Scientist: The target is a bacterial DUF1016 N-terminal domain-containing protein: MNSDHQSTHYETLLSEISKQILQSRYRAARLVNRELLLLYFAVGKRLSEKVAAEKWGTKVLEQLSADLQKQLPGLRGFSHRNLKNMRQFAEEYDQLIGQSSTAQLQTCCLTRKR

The starting minibinder is: QEFDFEDEDISLFSLQKQLYEMVKIVMKKNGSSMSEKELKYILKRLLKYVRKMYKDMINDDDDDDDD

Here is the predicted structure of the unmutated complex.
Amino acid sequence: MNSDHQSTHYETLLSEISKQILQSRYRAARLVNRELLLLYFAVGKRLSEKVAAEKWGTKVLEQLSADLQKQLPGLRGFSHRNLKNMRQFAEEYDQLIGQSSTAQLQTCCLTRKR
Amino acid sequence: QEFDFEDEDISLFSLQKQLYEMVKIVMKKNGSSMSEKELKYILKRLLKYVRKMYKDMINDDDDDDDD
């Protein structure tokens, strides 16, 4: 069976390696999550501008979602509903914080954090 | 000595923490005196959309929650 002759040393090593693996995974996930927020905001901002300027409706978002998924097979998170959510997210952010803060958000997120 | 991680992955909790930090930094630069009540209110409104977008990314079934 799993008989390890260094019982105390083995279990300590197992614990340390497990912690290091989890810690590395969490750090990687935080980086991905920051980039995801930046992406959602950037897409939402572009959609907000197009809706306002060109009066895009629900059908255009449905077509855009379908075209994106054709070009990027396996793409997740870009249903037409979620494109609407991204737009509303960006609009709510601008309303609450102001339009010049859009550039500040992107700058702050590009700065590495510890 | 503790890590700041708890049970994170590409998870909603980590996404919410990132949003919180970003909003706090921007609000500090934009308006000097932001109360915790104002921060909570802004986060509550933005988190609604972050939650929906995250669910669509990880497990978007056919169910469209109407809210």

Colleague: Every structure and outcome here is a model's prediction, with nothing measured experimentally.

Scientist: Quick check on binder mutations p.Phe5Leu and p.Ser11Thr: predicted gain, loss, or wash?

Colleague: A wash, so the starting sequence remains the working design. Both sit in the binder's opening loop. Phe5 only grazes target Leu22 and Tyr26, and leucine finds no stable contact. Thr11 brushes target Asn33 just as serine does.

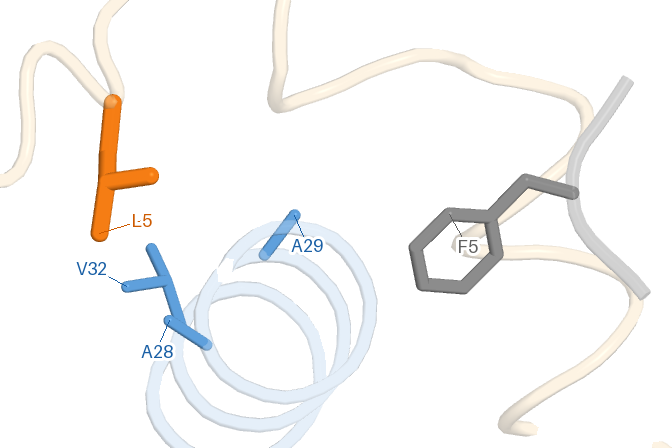
p.Phe5Leu near target Ala28, Ala29 and Val32, with the old binder overlaid on the new pose: old side chain gray, new orange, target residues blue. Only one of the repeated predictions is pictured each time, with dashes for its possible hydrogen bonds; a bond that most other predictions lack is treated as absent in the text.

Scientist: Is p.Ile25Ala with p.Tyr41Phe a predicted improvement or regression?

Colleague: Neither; it performs on par. Ala25, in the first helix, gives up isoleucine's contact with target Cys108, and Phe41, in the second, loses a faint touch on target Leu96. Backbone hydrogen bonds to target Arg76 also go, so these contacts seem dispensable.

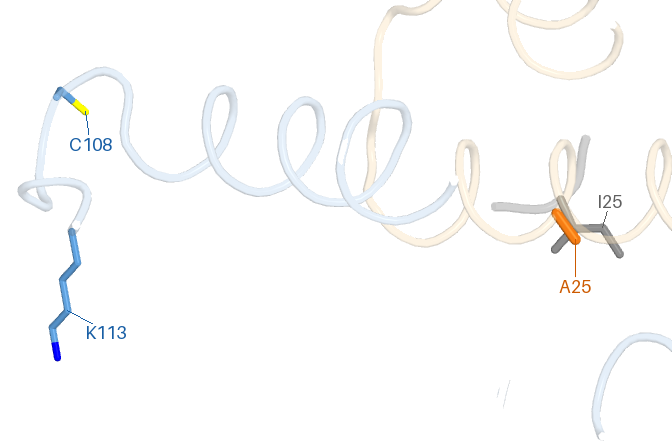
p.Ile25Ala with target Cys108 and Lys113.

Scientist: How would you categorise the predicted effect of p.Glu8Thr with p.Ile58Asn?

Colleague: Affinity-neutral. Loop position 8 has no lasting target contact either way. Asn58, in the second helix, lacks isoleucine's backbone hydrogen bond to target Arg76, at no evident cost.

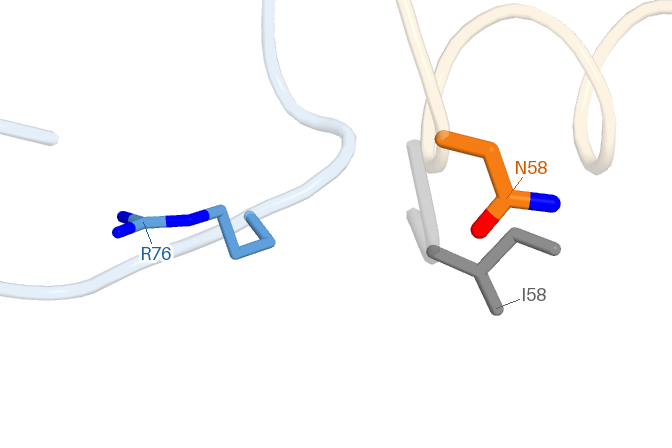
p.Ile58Asn with target Arg76.

Scientist: Does p.Leu15Thr with p.Lys29Tyr retain, exceed, or fall short of the working design's predicted binding?

Colleague: It falls short, and no reliable pose emerges. In the first helix, Leu15 rests against target Asn33 and Leu37, while Lys29 just skims target Cys108. Smaller, more polar threonine may cover that surface poorly, but either mutation could be responsible.

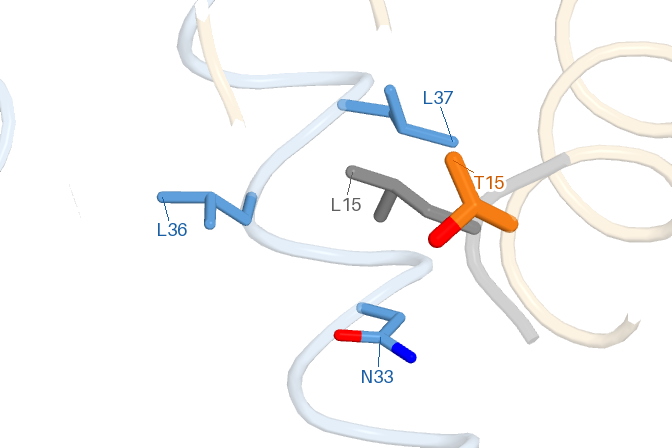
p.Leu15Thr with target Asn33, Leu36 and Leu37.

Scientist: With p.Val26Ile and p.Val50Met, is predicted binding increased, decreased, or unchanged?

Colleague: Sharply decreased, again without a dependable pose. Val26, in the first helix, meets target Leu105; Val50, in the second, meets target Leu37 and Phe89. Both replacements stay hydrophobic but grow, so crowding at either site is plausible.

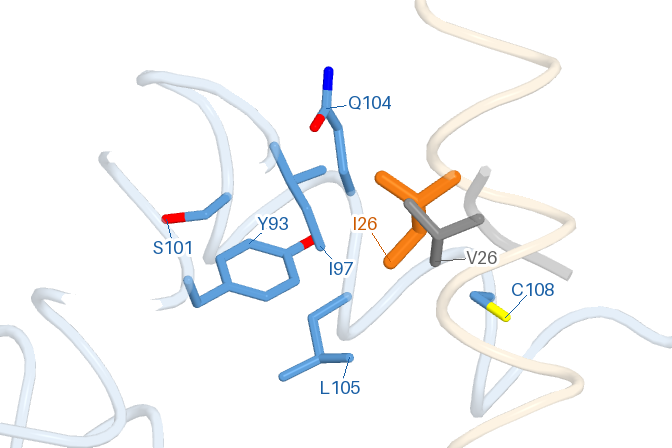
p.Val26Ile with target Tyr93, Ile97 and Leu105.

Scientist: What about p.Gln18Thr with p.Met57Tyr: gain, loss, or wash?

Colleague: A predicted gain, and this becomes the working design. In the first helix, Thr18 keeps glutamine's contact with target Arg34 and adds Leu37, which suits its methyl group. In the second, Tyr57 keeps methionine's contact with target Leu36 and trades a backbone hydrogen bond to Arg76 for packing against Arg76 and Gly77. Either could supply the benefit.

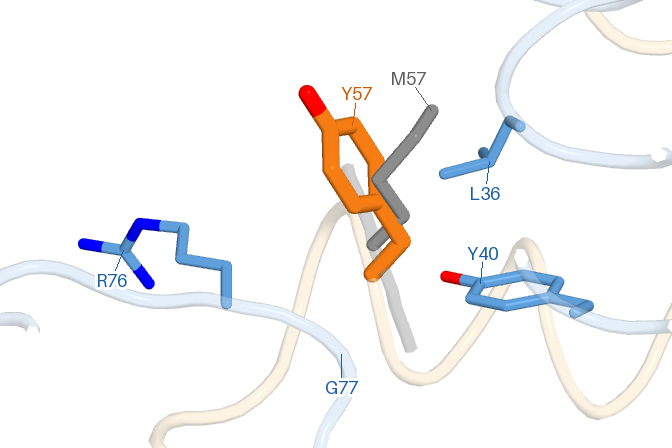
p.Met57Tyr with target Leu36, Tyr40, Arg76 and Gly77.

Scientist: Does p.Leu19Val with p.Asn30Val improve or regress on that?

Colleague: It is a predicted regression. Both lie in the first helix. Leu19 reaches target Leu37 and Phe89, whereas the shorter valine reaches only Leu37. Val30's side chain cannot make asparagine's hydrogen bond to target Gln104. The two losses can't be weighed separately here.

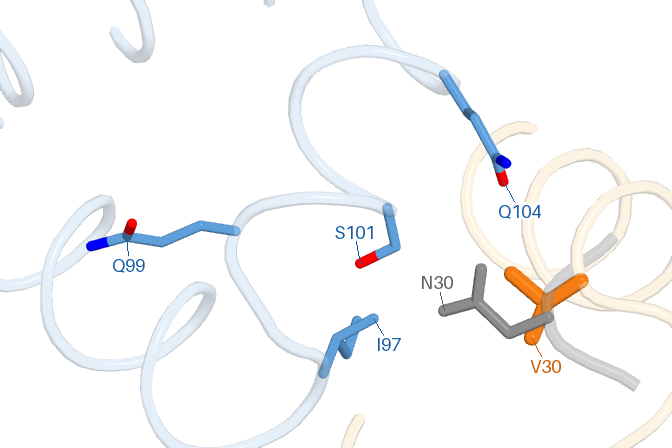
p.Asn30Val with target Ile97, Ser101 and Gln104.

Scientist: Is p.Phe5Met with p.Glu21Lys expected to be affinity-enhancing, reducing, or neutral?

Colleague: Neutral. Met5 loses the ring's contact with target Leu22. In the first helix, Lys21 replaces a salt bridge to target Arg30 with a nearby like charge. That sounds unfavorable, but a new salt bridge from binder Asp64 to target Arg81 may compensate.

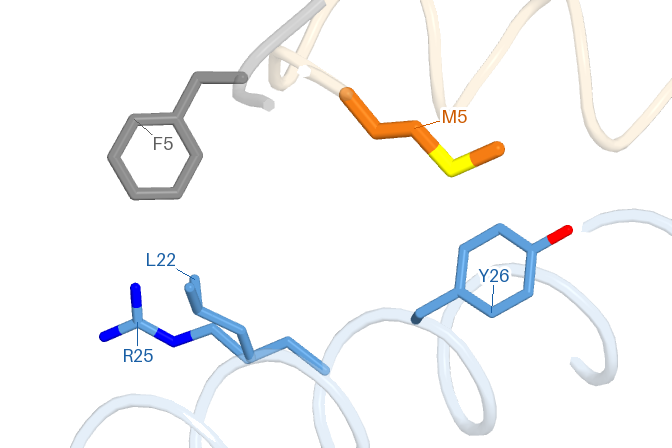
p.Phe5Met with target Leu22, Arg25 and Tyr26.

Scientist: Does p.Tyr49Gln with p.Tyr57Leu retain, exceed, or fall short in predicted binding?

Colleague: It falls short. Tyr49, in the second helix, spans target Gln88, Phe89 and Glu92, and glutamine keeps only Phe89. Leu57 preserves tyrosine's partners, target Leu36, Arg76 and Gly77. Suspicion therefore leans toward position 49, though this mutant doesn't isolate it.

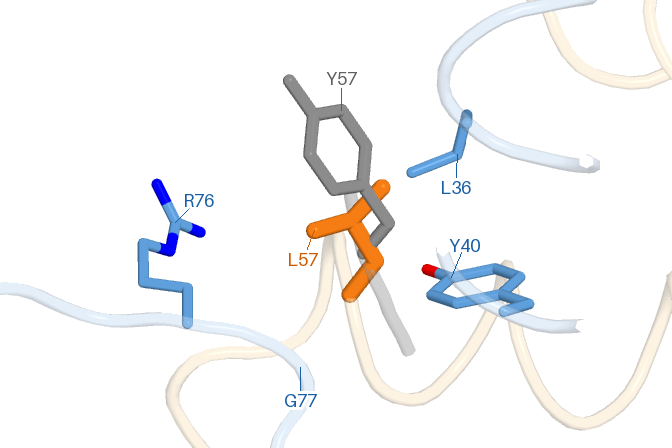
p.Tyr57Leu with target Leu36, Arg76 and Gly77.

Scientist: How does predicted binding change with p.Ser14Gln and p.Glu36Ala?

Colleague: It increases, and both mutations join the working design. In the first helix, Ser14 contacts target Arg30, while the longer glutamine lies against Asn33. The opening loop settles in too: binder Asp9 makes a backbone hydrogen bond to target Asn33, and binder Ile10 nestles against target Val32 and Asn33. Position 36, in the second helix, stays clear of the target, though an indirect contribution is possible.

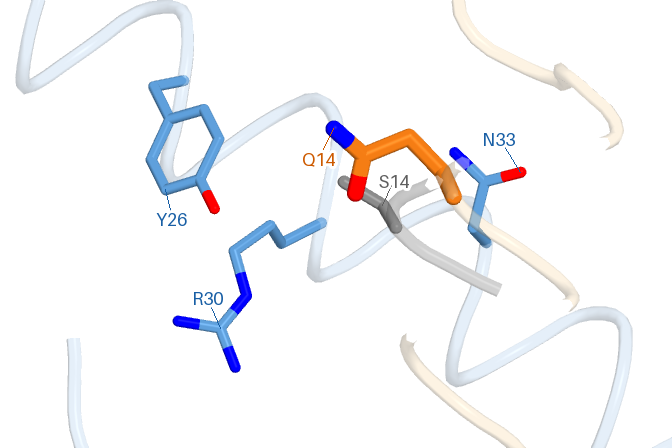
p.Ser14Gln with target Tyr26, Arg30 and Asn33.

Scientist: Quick check on p.Leu19Ala: gain, loss, or wash?

Colleague: A predicted wash. Alanine still touches target Phe89, and binder Met22 gains contacts with target Phe41 and Phe89, perhaps making up for the missing bulk. Position 19 apparently needn't be large.

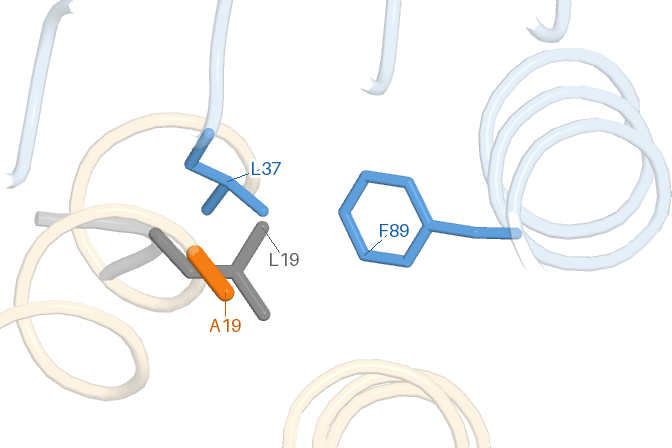
p.Leu19Ala with target Leu37 and Phe89.

Scientist: And p.Leu19Arg: improvement or regression?

Colleague: A large predicted regression. Arginine loses target Phe89 and finds no steady partner. The pose shifts, and binder Asp9 and Ile10 lose their hold. Since alanine is tolerated, the likely trouble is a long, charged side chain on a hydrophobic surface.

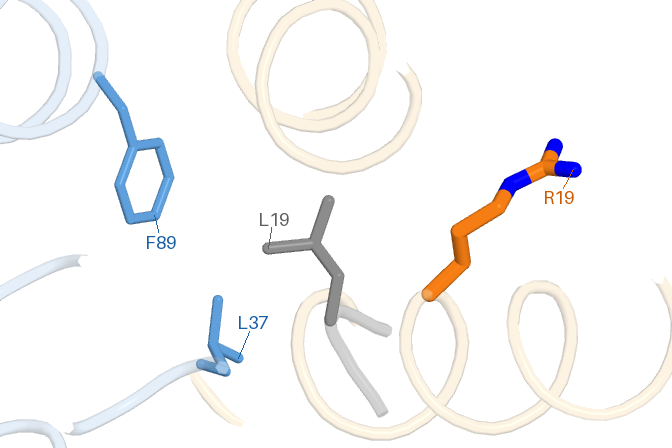
p.Leu19Arg with target Leu37 and Phe89.

Scientist: Which category does p.Tyr49Glu fall into?

Colleague: Strongly affinity-reducing, by prediction. Glutamate still reaches target Gln88 and Phe89 but loses Glu92, whose negative charge may repel it. Glutamine at 49 also loses that contact, so the ring's broad coverage probably matters too. A new hydrogen bond from binder Lys52 to target Gln88 doesn't rescue it.

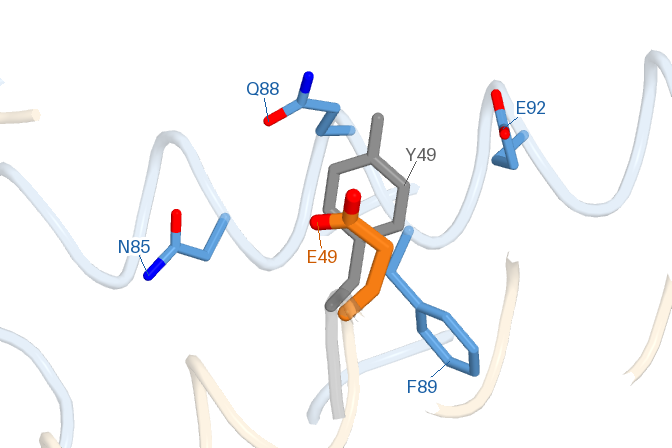
p.Tyr49Glu with target Gln88, Phe89 and Glu92.

Scientist: Does p.Met22Tyr retain, exceed, or fall short of the working design's binding?

Colleague: It is expected to retain it. Met22, in the first helix, touches target Leu38; tyrosine instead leans on target Arg34 and hydrogen-bonds to it. The exchange looks even, so methionine stays.

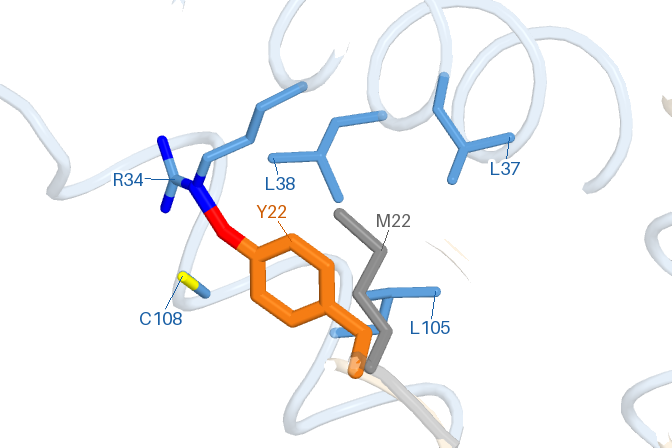
p.Met22Tyr with target Arg34, Leu37 and Leu38.

Scientist: With p.Thr18Val and p.Lys52Arg, is predicted binding increased, decreased, or unchanged?

Colleague: Unchanged. Valine, shaped much like threonine, keeps target Arg34 and Leu37 and adds Asn33, suggesting the hydroxyl is unnecessary. In the second helix, Arg52 lies against target Asn85 just as lysine does.

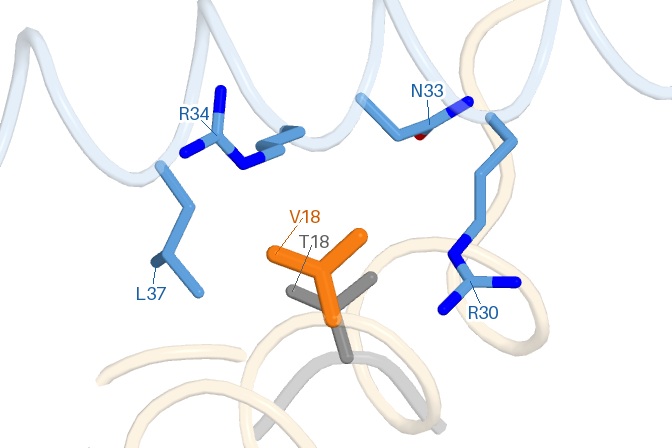
p.Thr18Val with target Asn33, Arg34 and Leu37.

Scientist: And p.Val26Gly: gain, loss, or wash?

Colleague: A predicted gain, carried into the working design. Val26 only grazes target Tyr93, Ile97 and Leu105, and glycine still skims the first two. The visible change is at binder Met22, which gains target Leu37, Phe41 and Phe89. Glycine usually destabilises helices, but removing the side chain may let this one seat more closely. That would also fit the poor showing of the mutant containing Ile26.

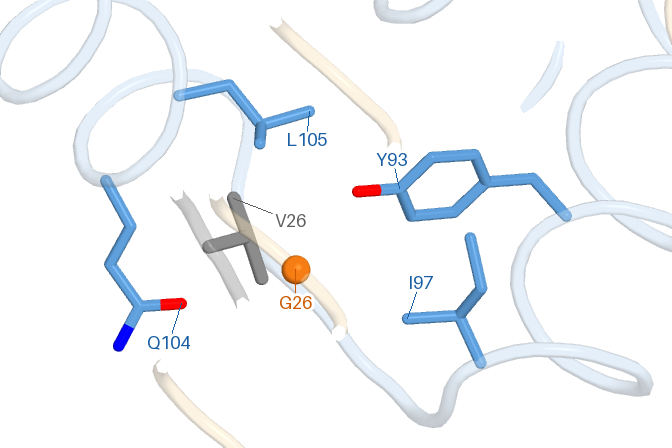
p.Val26Gly with target Tyr93, Ile97 and Leu105.

Scientist: Is p.Leu15Asp with p.Glu21Asn an improvement or a regression?

Colleague: A large predicted regression. Leu15 sits against target Asn33, whereas aspartate only brushes Asn33 and Leu37, and binder Asp9 and Ile10 come away. Position 21 has no stable target contact before or after. A charge beside hydrophobic Leu37 is the likelier cause, though the pairing leaves that uncertain.

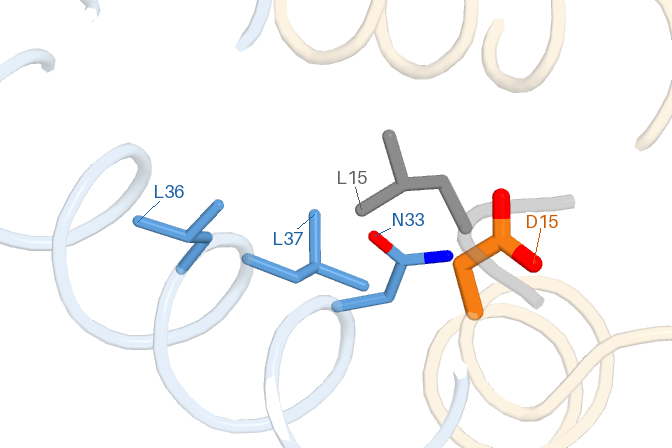
p.Leu15Asp with target Asn33, Leu36 and Leu37.

Scientist: Which design comes out best overall?

Colleague: The one combining p.Ser14Gln, p.Gln18Thr, p.Val26Gly, p.Glu36Ala and p.Met57Tyr. It is predicted to bind far better than the start, with a confidently modelled interface: QEFDFEDEDISLFQLQKTLYEMVKIGMKKNGSSMSAKELKYILKRLLKYVRKMYKDYINDDDDDDDD

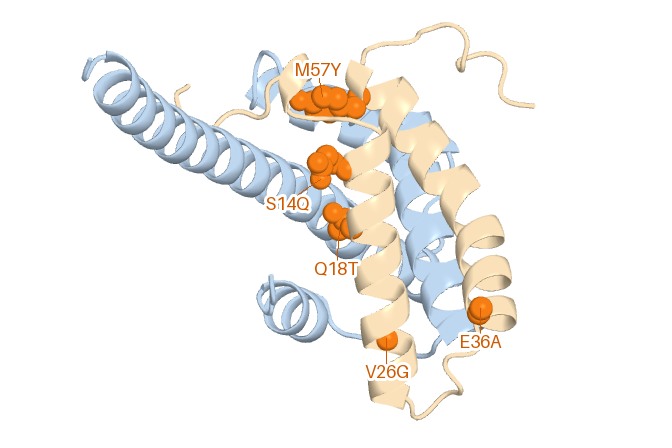
The final complex, target pale blue and binder pale orange, with side chains that differ from the start as orange spheres.

Scientist: So what does this target want from a binder?

Colleague: The predictions favor nonpolar coverage of target Leu37, Phe89, Tyr93, Leu96 and Ile97, shared among binder Thr18, Leu19, Met22, Val23, Met27, Ile42, Leu46, Val50 and Met53, several of which are never varied. They favor an aromatic ring at binder 49 across target Gln88, Phe89 and Glu92, leucine or alanine at 19, threonine or valine at 18, and minimal bulk at 26. More tentatively, they favor Gln14 and Leu15 against target Asn33, and Tyr57 beside target Leu36 and Arg76.

Polar contacts border this surface: binder Arg45 pairs with target Glu92, binder Asp56 hydrogen-bonds to target Ser79 and Asn82, and binder Asn30 to the backbone of target Ile97.

The predictions argue against arginine at binder 19 and glutamate at 49. On the weaker evidence of paired mutations, they also discourage polar or charged residues at 15, losing the hydrogen bond at 30, and extra bulk at 26 or 50.